# Reading a nanobody interface with a Porphyromonas DUF4248 protein

The target was a DUF4248 domain-containing protein from Porphyromonas, possibly a single domain of it: MSQSTQDESYLFLVRAYGVQELAVRYFPDVLPASATRHLTRLICGDGELLNQLTQIGYKRGCRIYTPAMVHLIVRYLGLPQHYIFAED

The starting binder was a nanobody (VHH): EVQLVESGGGLVKPGGSLRLSCAASGFISDFAQQAWFRQAPGKEREFVSKIKSRGSTYYADSVKGRFTISRDNAKNSLYLQMNSLRAEDTAVYYCARAELSPTVVRVIWGQGTLVTVSS

This is the structural model for those sequences.
Amino acid sequence: MSQSTQDESYLFLVRAYGVQELAVRYFPDVLPASATRHLTRLICGDGELLNQLTQIGYKRGCRIYTPAMVHLIVRYLGLPQHYIFAED
Amino acid sequence: EVQLVESGGGLVKPGGSLRLSCAASGFISDFAQQAWFRQAPGKEREFVSKIKSRGSTYYADSVKGRFTISRDNAKNSLYLQMNSLRAEDTAVYYCARAELSPTVVRVIWGQGTLVTVSS
């Protein structure tokens, strides 16, 4: 039996994030500026995600993702790489 | 809250197949992704496969081409078809769900189902 099937240590808070702050969570193995470019490229290359984000105020060059934007990003892209669902 | 129950594990010979199921019940909420993990005795839990909310699938290299993740939204169920089983696939298999709420993502785990691959 595993140590826990409902371990709260894997929580990810849905709150406002700085653009770089969120990006380094998705791409922890590269420089922060590179992480930001990678996350922005994923978002802007995903037509459905970009459309929904735009409807709630997203614009390229923003410095902050609002909680609603973060909710959509996680829904479409999944949890950041450092969480147990991370892919390589 | 959602509860996950795995089934379909058992004893199978090398080269055999099994299909695992994971039924979700309770309050079914939105999610970012669903996954299968496994844990062999004395080893850390390792990623097997995941399916994202829009249906994209991902596999660990060790299972690519042999395992297939799928789901049935009408039954709130996640599946893992395991073919060409090998002794190293012996493990307890867990399903997991990244449950998404307005303020937090929680990872919900099932209790696990044992798969033993032995001649």

Numbering runs sequentially along each chain, not by an antibody scheme. Nothing was tested at the bench; all structures and binding effects were model predictions.

The site included a helical stretch of the target around His71, Val74, Arg75 and Tyr76, with acidic Asp46 and Glu48 nearby. It extended over a hydrophobic surface formed by target Leu79, Ile84 and Phe85, and along the target strand at Leu11 to Leu13, which lay beside the binder's CDR3. A script chose the replacements, all in the binder, and each trial was compared with the running best, initially the starting design.

## Trial 1: Phe31→Trp + Gln34→Val

In CDR1, Phe31 only grazed target Arg75, and Gln34 only grazed target Phe85. Replacing both was predicted to weaken binding greatly. The model could not place the variant reliably. Such marginal contacts hardly explain the loss; a change in the loop's shape is possible, but neither replacement was tested alone.

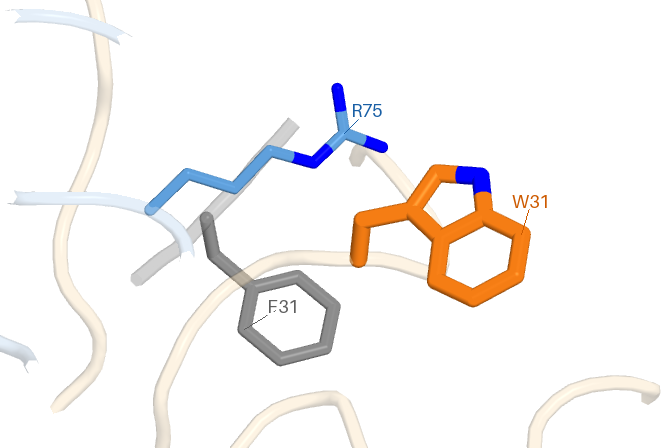
Phe31→Trp near target Arg75, with the variant laid onto the earlier pose, the old side chain gray, the new one orange and the target blue. These views use one predicted model apiece and draw its polar contacts as dashes; the discussion ignores those that don't recur across predictions.

## Trial 2: Tyr58→Asp

Tyr58 in CDR2 had no consistent contact with the target. With aspartate there, the design was less likely to bind, by the model. Asp58 made no lasting contact either, so the contacts leave this unexplained, although an added negative charge might have been unwelcome near the target's acidic C-terminus.

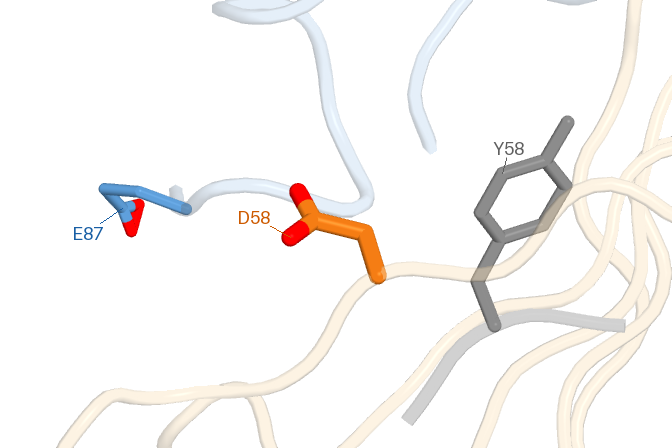
Tyr58→Asp shown with target Glu87.

## Trial 3: Arg54→Lys + Arg106→Gly

Arg54 in CDR2 formed salt bridges with target Asp46 and Glu48 and lay against Tyr76, while Arg106 in CDR3 rested on target Leu11. The model rated this variant far less likely to bind and found no dependable bound arrangement. Lysine keeps the charge but lacks arginine's broad hydrogen-bonding head, and glycine loosens a backbone, so either could have contributed.

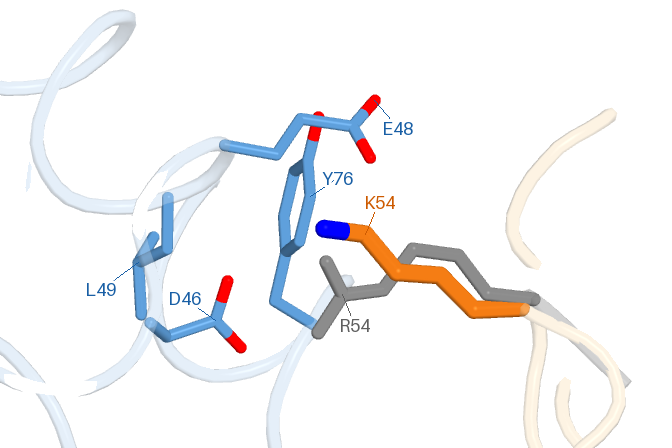
Arg54→Lys, overlaid on the earlier pose, with target Asp46, Glu48, Leu49 and Tyr76.

## Trial 4: Gln33→Glu

Gln33 in CDR1 leaned on target Phe85. Its acidic counterpart left predicted binding about the same and was not kept. Glu33 still touched Phe85, and it also met target Gly78 and hydrogen-bonded to the Leu79 backbone. Binder Lys50 gained packing against Phe85, while binder Ala32 lost target Val74. The similar shapes of glutamine and glutamate probably made the exchange easy.

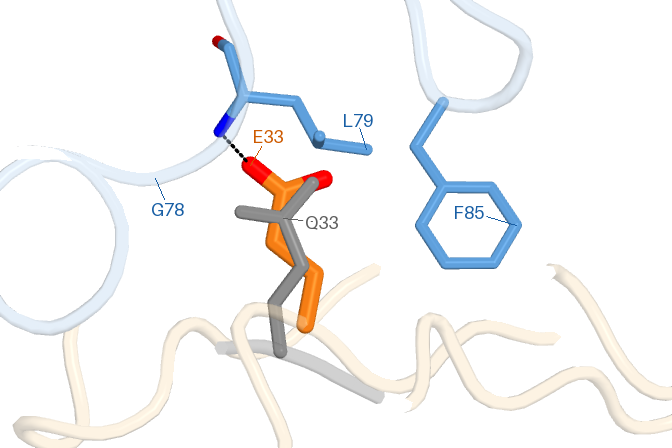
Gln33→Glu beside target Gly78, Leu79 and Phe85.

## Trial 5: Lys50→Asn

Lys50 in CDR2 hydrogen-bonded to the backbone of target Phe85 and formed a salt bridge with Glu87. Asparagine was predicted to weaken binding. It held no consistent target contact, presumably being too short and lacking the charge. Binder Arg54 also lost its bridge to target Glu48, and binder Ala98 its contact with target Leu79.

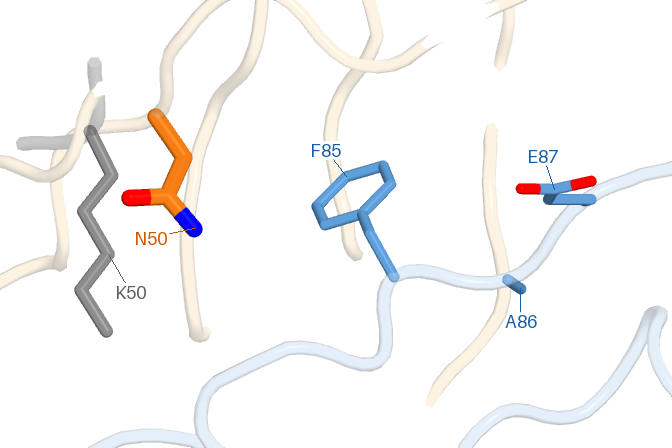
Lys50→Asn with target Phe85, Ala86 and Glu87.

## Trial 6: Asp30→Glu + Gln33→Asn

In CDR1, Asp30 formed a salt bridge with target Arg75, and Gln33 touched target Phe85. Lengthening one and shortening the other made little difference to predicted binding, and the running best stayed. Glu30 preserved the bridge, while Asn33 kept Phe85, reached target Gly78 and hydrogen-bonded to the Leu79 backbone. Both seemed able to do their predecessors' jobs.

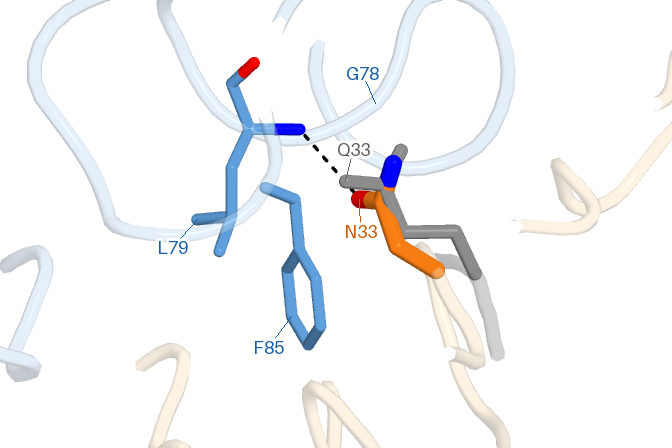
Gln33→Asn next to target Gly78, Leu79 and Phe85.

## Trial 7: Ala98→Leu + Val104→Trp

Within CDR3, Ala98 sat against target Leu79 and Phe85, and Val104 against target Leu11. Enlarging both made binding less likely, by the model. The resulting complex was too uncertain to read contacts from. Extra bulk may have crowded the loop against the target strand, though the two effects could not be separated.

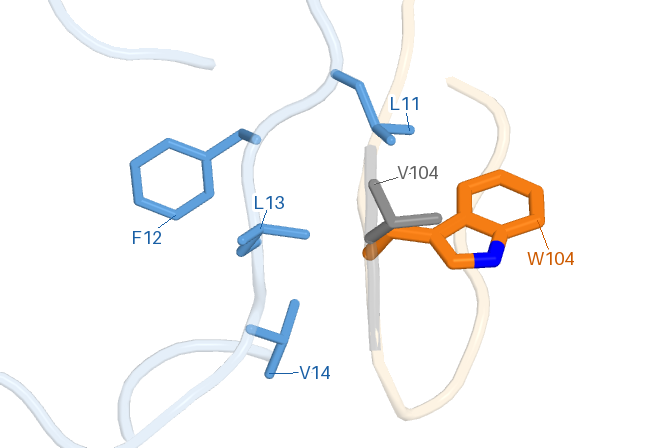
Val104→Trp along target Leu11, Phe12, Leu13 and Val14.

## Trial 8: Ala32→Gln + Thr103→Met

Ala32 in CDR1 touched target Val74, and Thr103 in CDR3 shared a backbone hydrogen bond with target Val14. Together these replacements were predicted to weaken binding sharply, and no trustworthy placement emerged. Glutamine may have been too large and polar beside Val74, or the loop may have missed threonine's preference for an extended backbone.

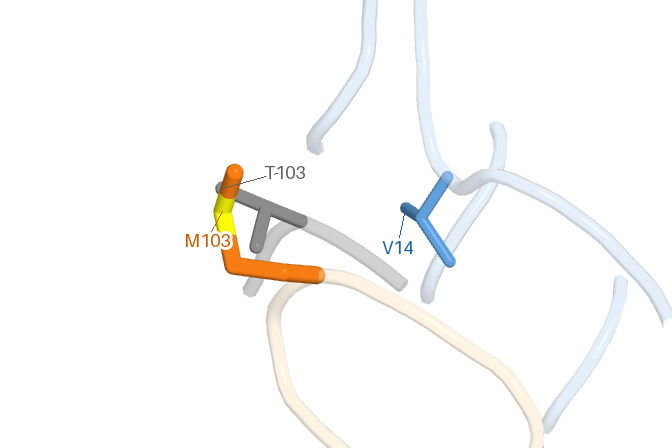
Thr103→Met beside target Val14.

## Trial 9: Arg106→Pro

Arg106 lay against target Leu11, just after binder Val105, whose backbone paired with target Phe12. Proline left the design far less likely to bind, according to the model, which could not settle on a complex. Proline restricts the backbone and removes its amide hydrogen, so it may have distorted the pairing, besides removing whatever arginine supplied.

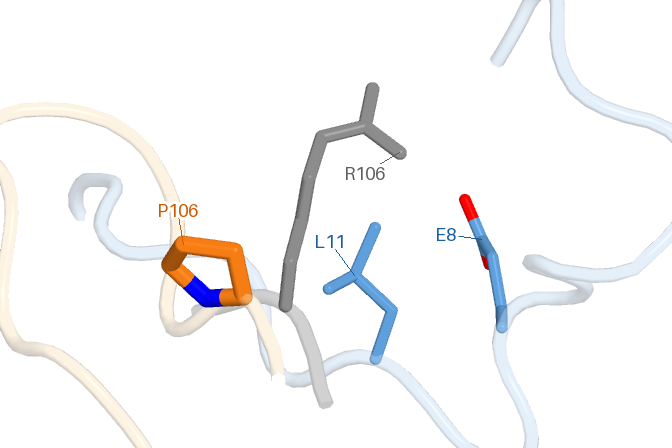
Arg106→Pro with target Glu8 and Leu11.

## Trial 10: Thr103→Asp

Thr103 held target Val14 through a main-chain hydrogen bond. Aspartate was predicted to weaken binding, even though that bond survived. The contacts therefore offer no explanation. One possibility, also consistent with the methionine variant, is that a β-branched residue better supported this stretch of CDR3.

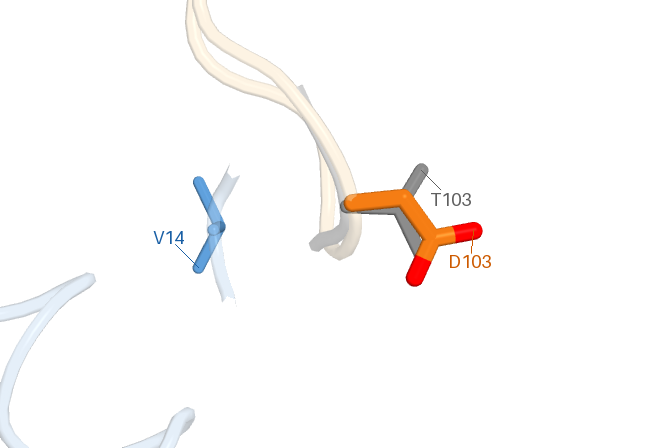
Thr103→Asp opposite target Val14.

## Trial 11: Leu100→Ile + Ser101→Thr

Leu100 in CDR3 rested on target His71 and Arg75, while Ser101 only brushed target Val14 and His71. This pair was predicted to strengthen binding, and both replacements entered the running best.

Ile100 kept leucine's contacts and added target Val74, whereas Thr101 merely skimmed Val14. Binder Asp30 gained a hydrogen bond to His71, and target Leu79 now met binder Gln33 instead of Ala98. A closer fit to the helix is a plausible reason, but threonine could also have stiffened the loop, so the credit belongs to the pair.

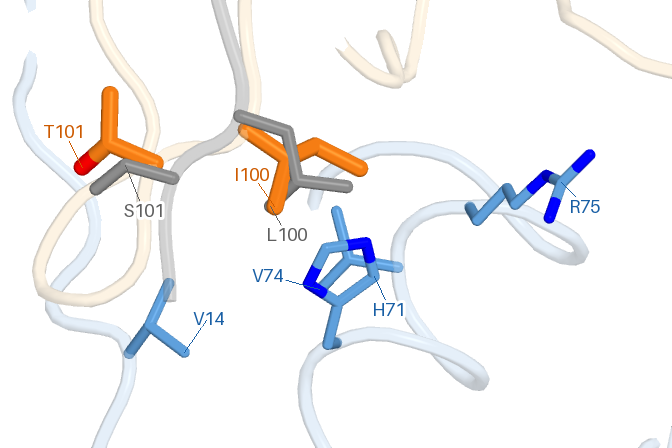
Leu100→Ile + Ser101→Thr with target Val14, His71, Val74 and Arg75.

## Trial 12: Gln33→Asp

In the new running best, Gln33 touched target Leu79 and Phe85. The model judged the aspartate variant much less likely to bind. Asp33 hydrogen-bonded to the Leu79 backbone but lost the packing against both residues, although binder Ala98 regained Leu79. Glutamate and asparagine had each retained Phe85 in the earlier background, which suggests that being both short and charged was the difficulty beside this hydrophobic surface.

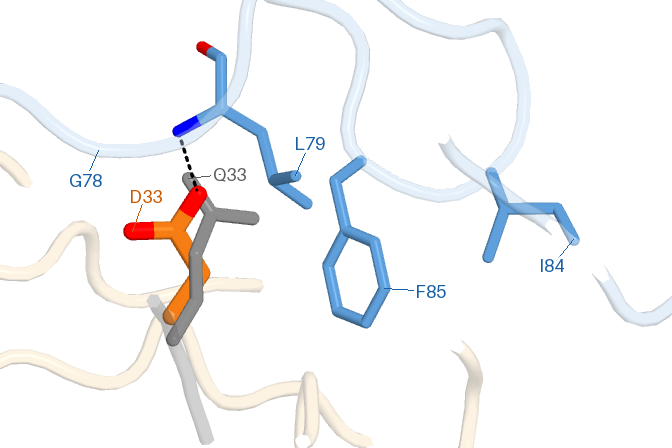
Gln33→Asp among target Gly78, Leu79, Ile84 and Phe85.

## Trial 13: Asp30→Asn + Lys50→Arg

Asp30 had a hydrogen bond to target His71 and a salt bridge to Arg75, while Lys50 bonded to the backbone of target Phe85. Predicted binding weakened greatly with these replacements, and the binder's position became uncertain. Asparagine cannot form the salt bridge, and arginine may not have fitted lysine's space; the trial did not distinguish these possibilities.

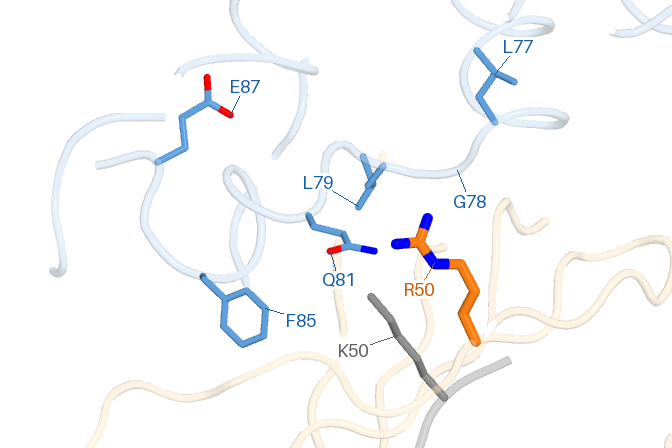
Lys50→Arg with target Leu77, Gly78, Leu79, Gln81, Phe85 and Glu87.

## Trial 14: Ala98→Phe

The methyl group of Ala98 sat against target Phe85. With phenylalanine, the design was about as likely to bind, by the model, and the replacement was not adopted. The ring reached target Leu11, Leu79 and Ile84, but Phe85 lost contact with binder positions 35, 96 and 98. New hydrophobic packing apparently just offset what was displaced.

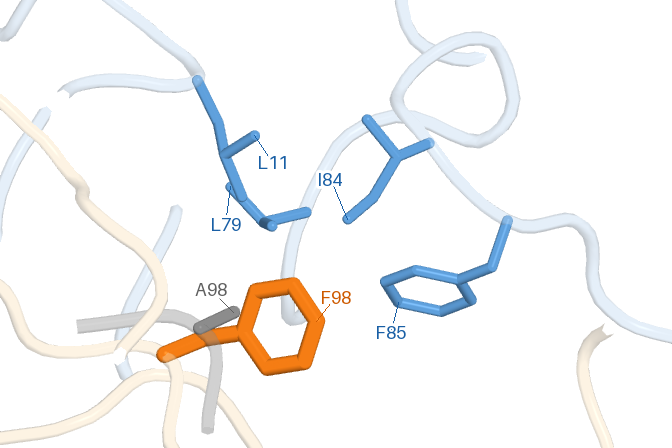
Ala98→Phe amid target Leu11, Leu79, Ile84 and Phe85.

## Trial 15: Arg106→Thr

In the running best, Arg106 lay against target Gln6. Threonine was predicted to weaken binding severely. Thr106 touched target Leu11, while over in CDR1, binder Asp30 lost its hydrogen bond to target His71 and its packing and salt bridge with Arg75. Taken with the glycine and proline variants, this hints that arginine helped seat the whole binder, though its own modest contact does not show how.

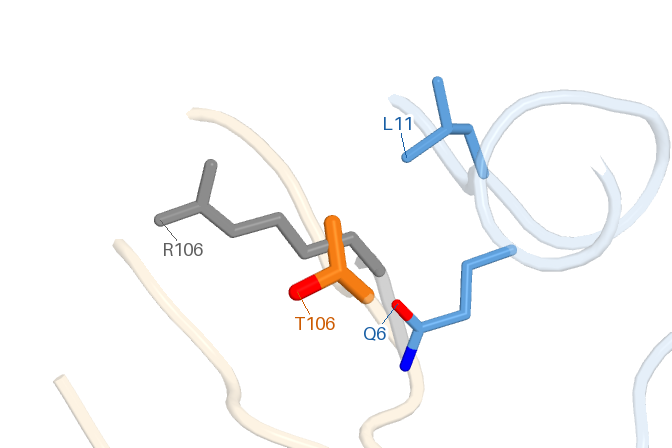
Arg106→Thr near target Gln6 and Leu11.

## Trial 16: Ser53→Val

Ser53 in CDR2 hydrogen-bonded to the backbone of target Arg75. Valine made the design more likely to bind, by the model, and was carried forward alongside Ile100 and Thr101.

Val53 gave up the hydrogen bond and made only glancing contact with Arg75. Binder framework residue Phe37 gained target Ile84, while binder Ala96 lost target Phe85. These contacts do not clearly explain the gain; valine may have favored a useful CDR2 conformation.

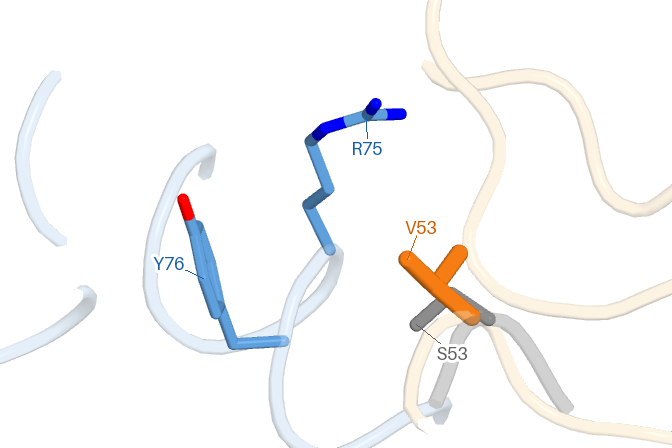
Ser53→Val beside target Arg75 and Tyr76.

## Trial 17: Asp30→Tyr + Val107→Leu

Asp30 engaged target His71 and Arg75, and Val107 in CDR3 touched target Leu11. The combination was predicted to weaken binding. Tyr30 lay against Arg75 and hydrogen-bonded to it, but the salt bridge and the His71 contacts were gone. Leu107 met target Phe85 instead of Leu11, and packing shifted around binder Ala32, Gln33, Phe37 and Val53. Either the missing charge or this wider rearrangement could have been responsible.

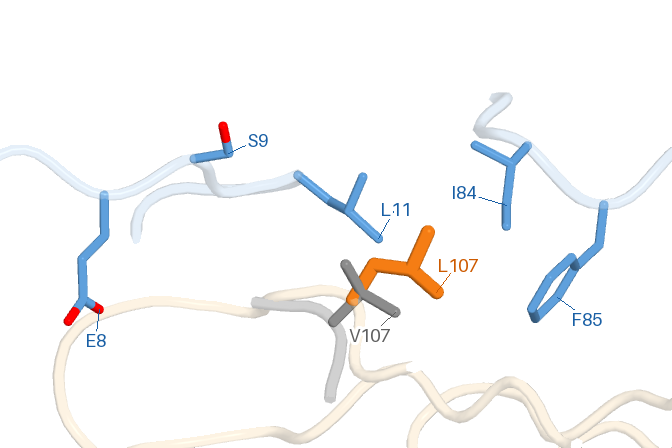
Val107→Leu with target Glu8, Ser9, Leu11, Ile84 and Phe85.

## Trial 18: Arg54→Leu

Arg54 still bridged target Asp46 and Glu48 while resting on Tyr76. By the model, leucine made binding far less likely. Leu54 kept the Tyr76 contact but could not pair with the acids, and binder Ala32 lost target Gly78. Although some packing appeared elsewhere, the result suggests that hydrophobic contact could not stand in for arginine's salt bridges.

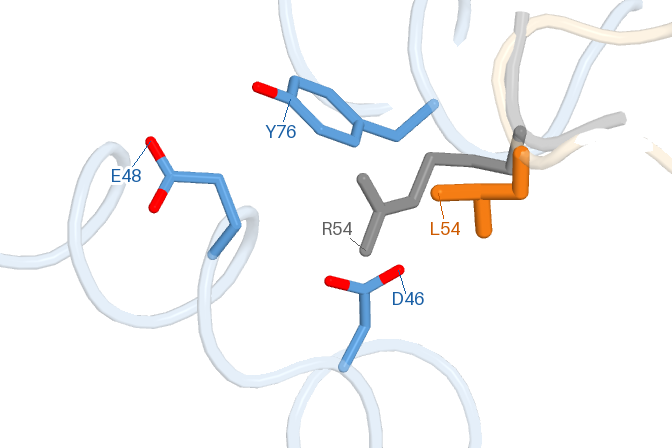
Arg54→Leu facing target Asp46, Glu48 and Tyr76.

## Trial 19: Phe31→Asn + Ile100→Asp

Phe31 made slight contact with target Arg75, and Ile100 nestled against target His71, Val74 and Arg75. Making both polar was predicted to weaken binding greatly, leaving no reliable complex to inspect. Burying aspartate against Val74 would probably be costly. Both variants that replaced Phe31 fared badly, so a structural role for that ring is also possible, though it was never isolated.

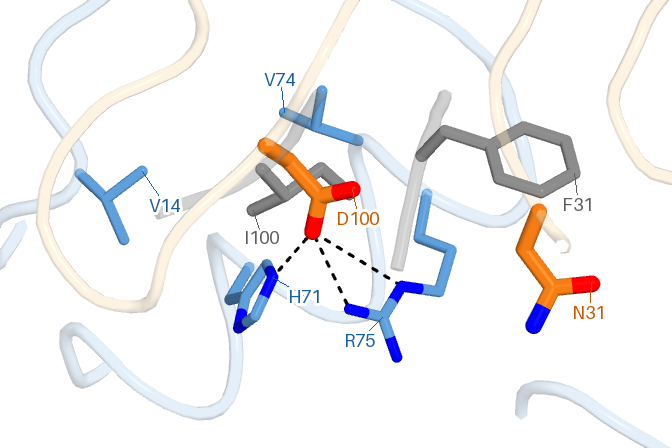
Phe31→Asn + Ile100→Asp with target Val14, His71, Val74 and Arg75.

## The final design: Ser53→Val + Leu100→Ile + Ser101→Thr

The overall best was the design from trial 16: EVQLVESGGGLVKPGGSLRLSCAASGFISDFAQQAWFRQAPGKEREFVSKIKVRGSTYYADSVKGRFTISRDNAKNSLYLQMNSLRAEDTAVYYCARAEITPTVVRVIWGQGTLVTVSS

By the model, it was far more likely to bind than the starting nanobody, although its interface was predicted with only moderate confidence. CDR3 paired with the target strand, and framework residues Phe37, Phe47 and Trp109 covered target Ile84 to Ala86. Binder Lys50 and Lys52 now formed salt bridges with target Asp88, which binder Tyr58 also touched.

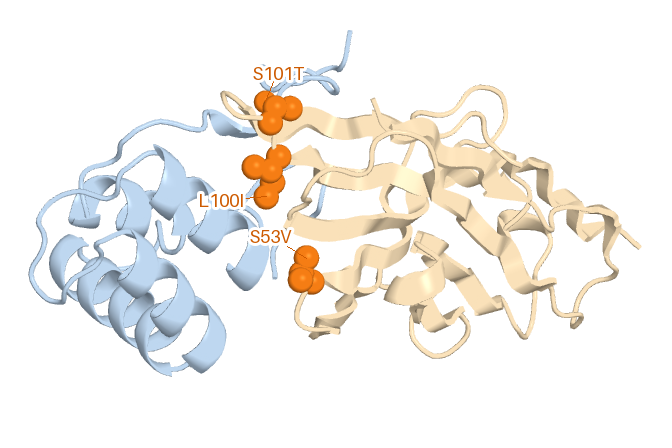
The final complex, with the target pale blue, the binder pale orange and the side chains from Ser53→Val + Leu100→Ile + Ser101→Thr as orange spheres.

## What this target wants from a binder

The predictions favored matched charges around a hydrophobic center. Binder Arg54 against target Asp46 and Glu48 had the clearest support, followed by Lys50 reaching toward the target's acidic tail. An acid at binder position 30 suited target Arg75, although that position was only changed in pairs.

In the center, the favored design surrounded target Leu79, Ile84 and Phe85 with small residues and framework aromatics, plus a side chain at binder position 33 able to reach Phe85. More bulk at position 98 brought no gain. Near the target helix, the model preferred β-branched binder residues: Ile100 together with Thr101, and Val53. Along the target strand, it favored keeping binder Thr103 and Arg106 on either side of the backbone pairing at Val105.

The predictions argued against aspartate at binder positions 33, 58 and 103, against neutral replacements for Lys50 or Arg54, and against replacing Arg106. They also called for care with residues that hardly touched the target, since changing these could still alter predicted binding.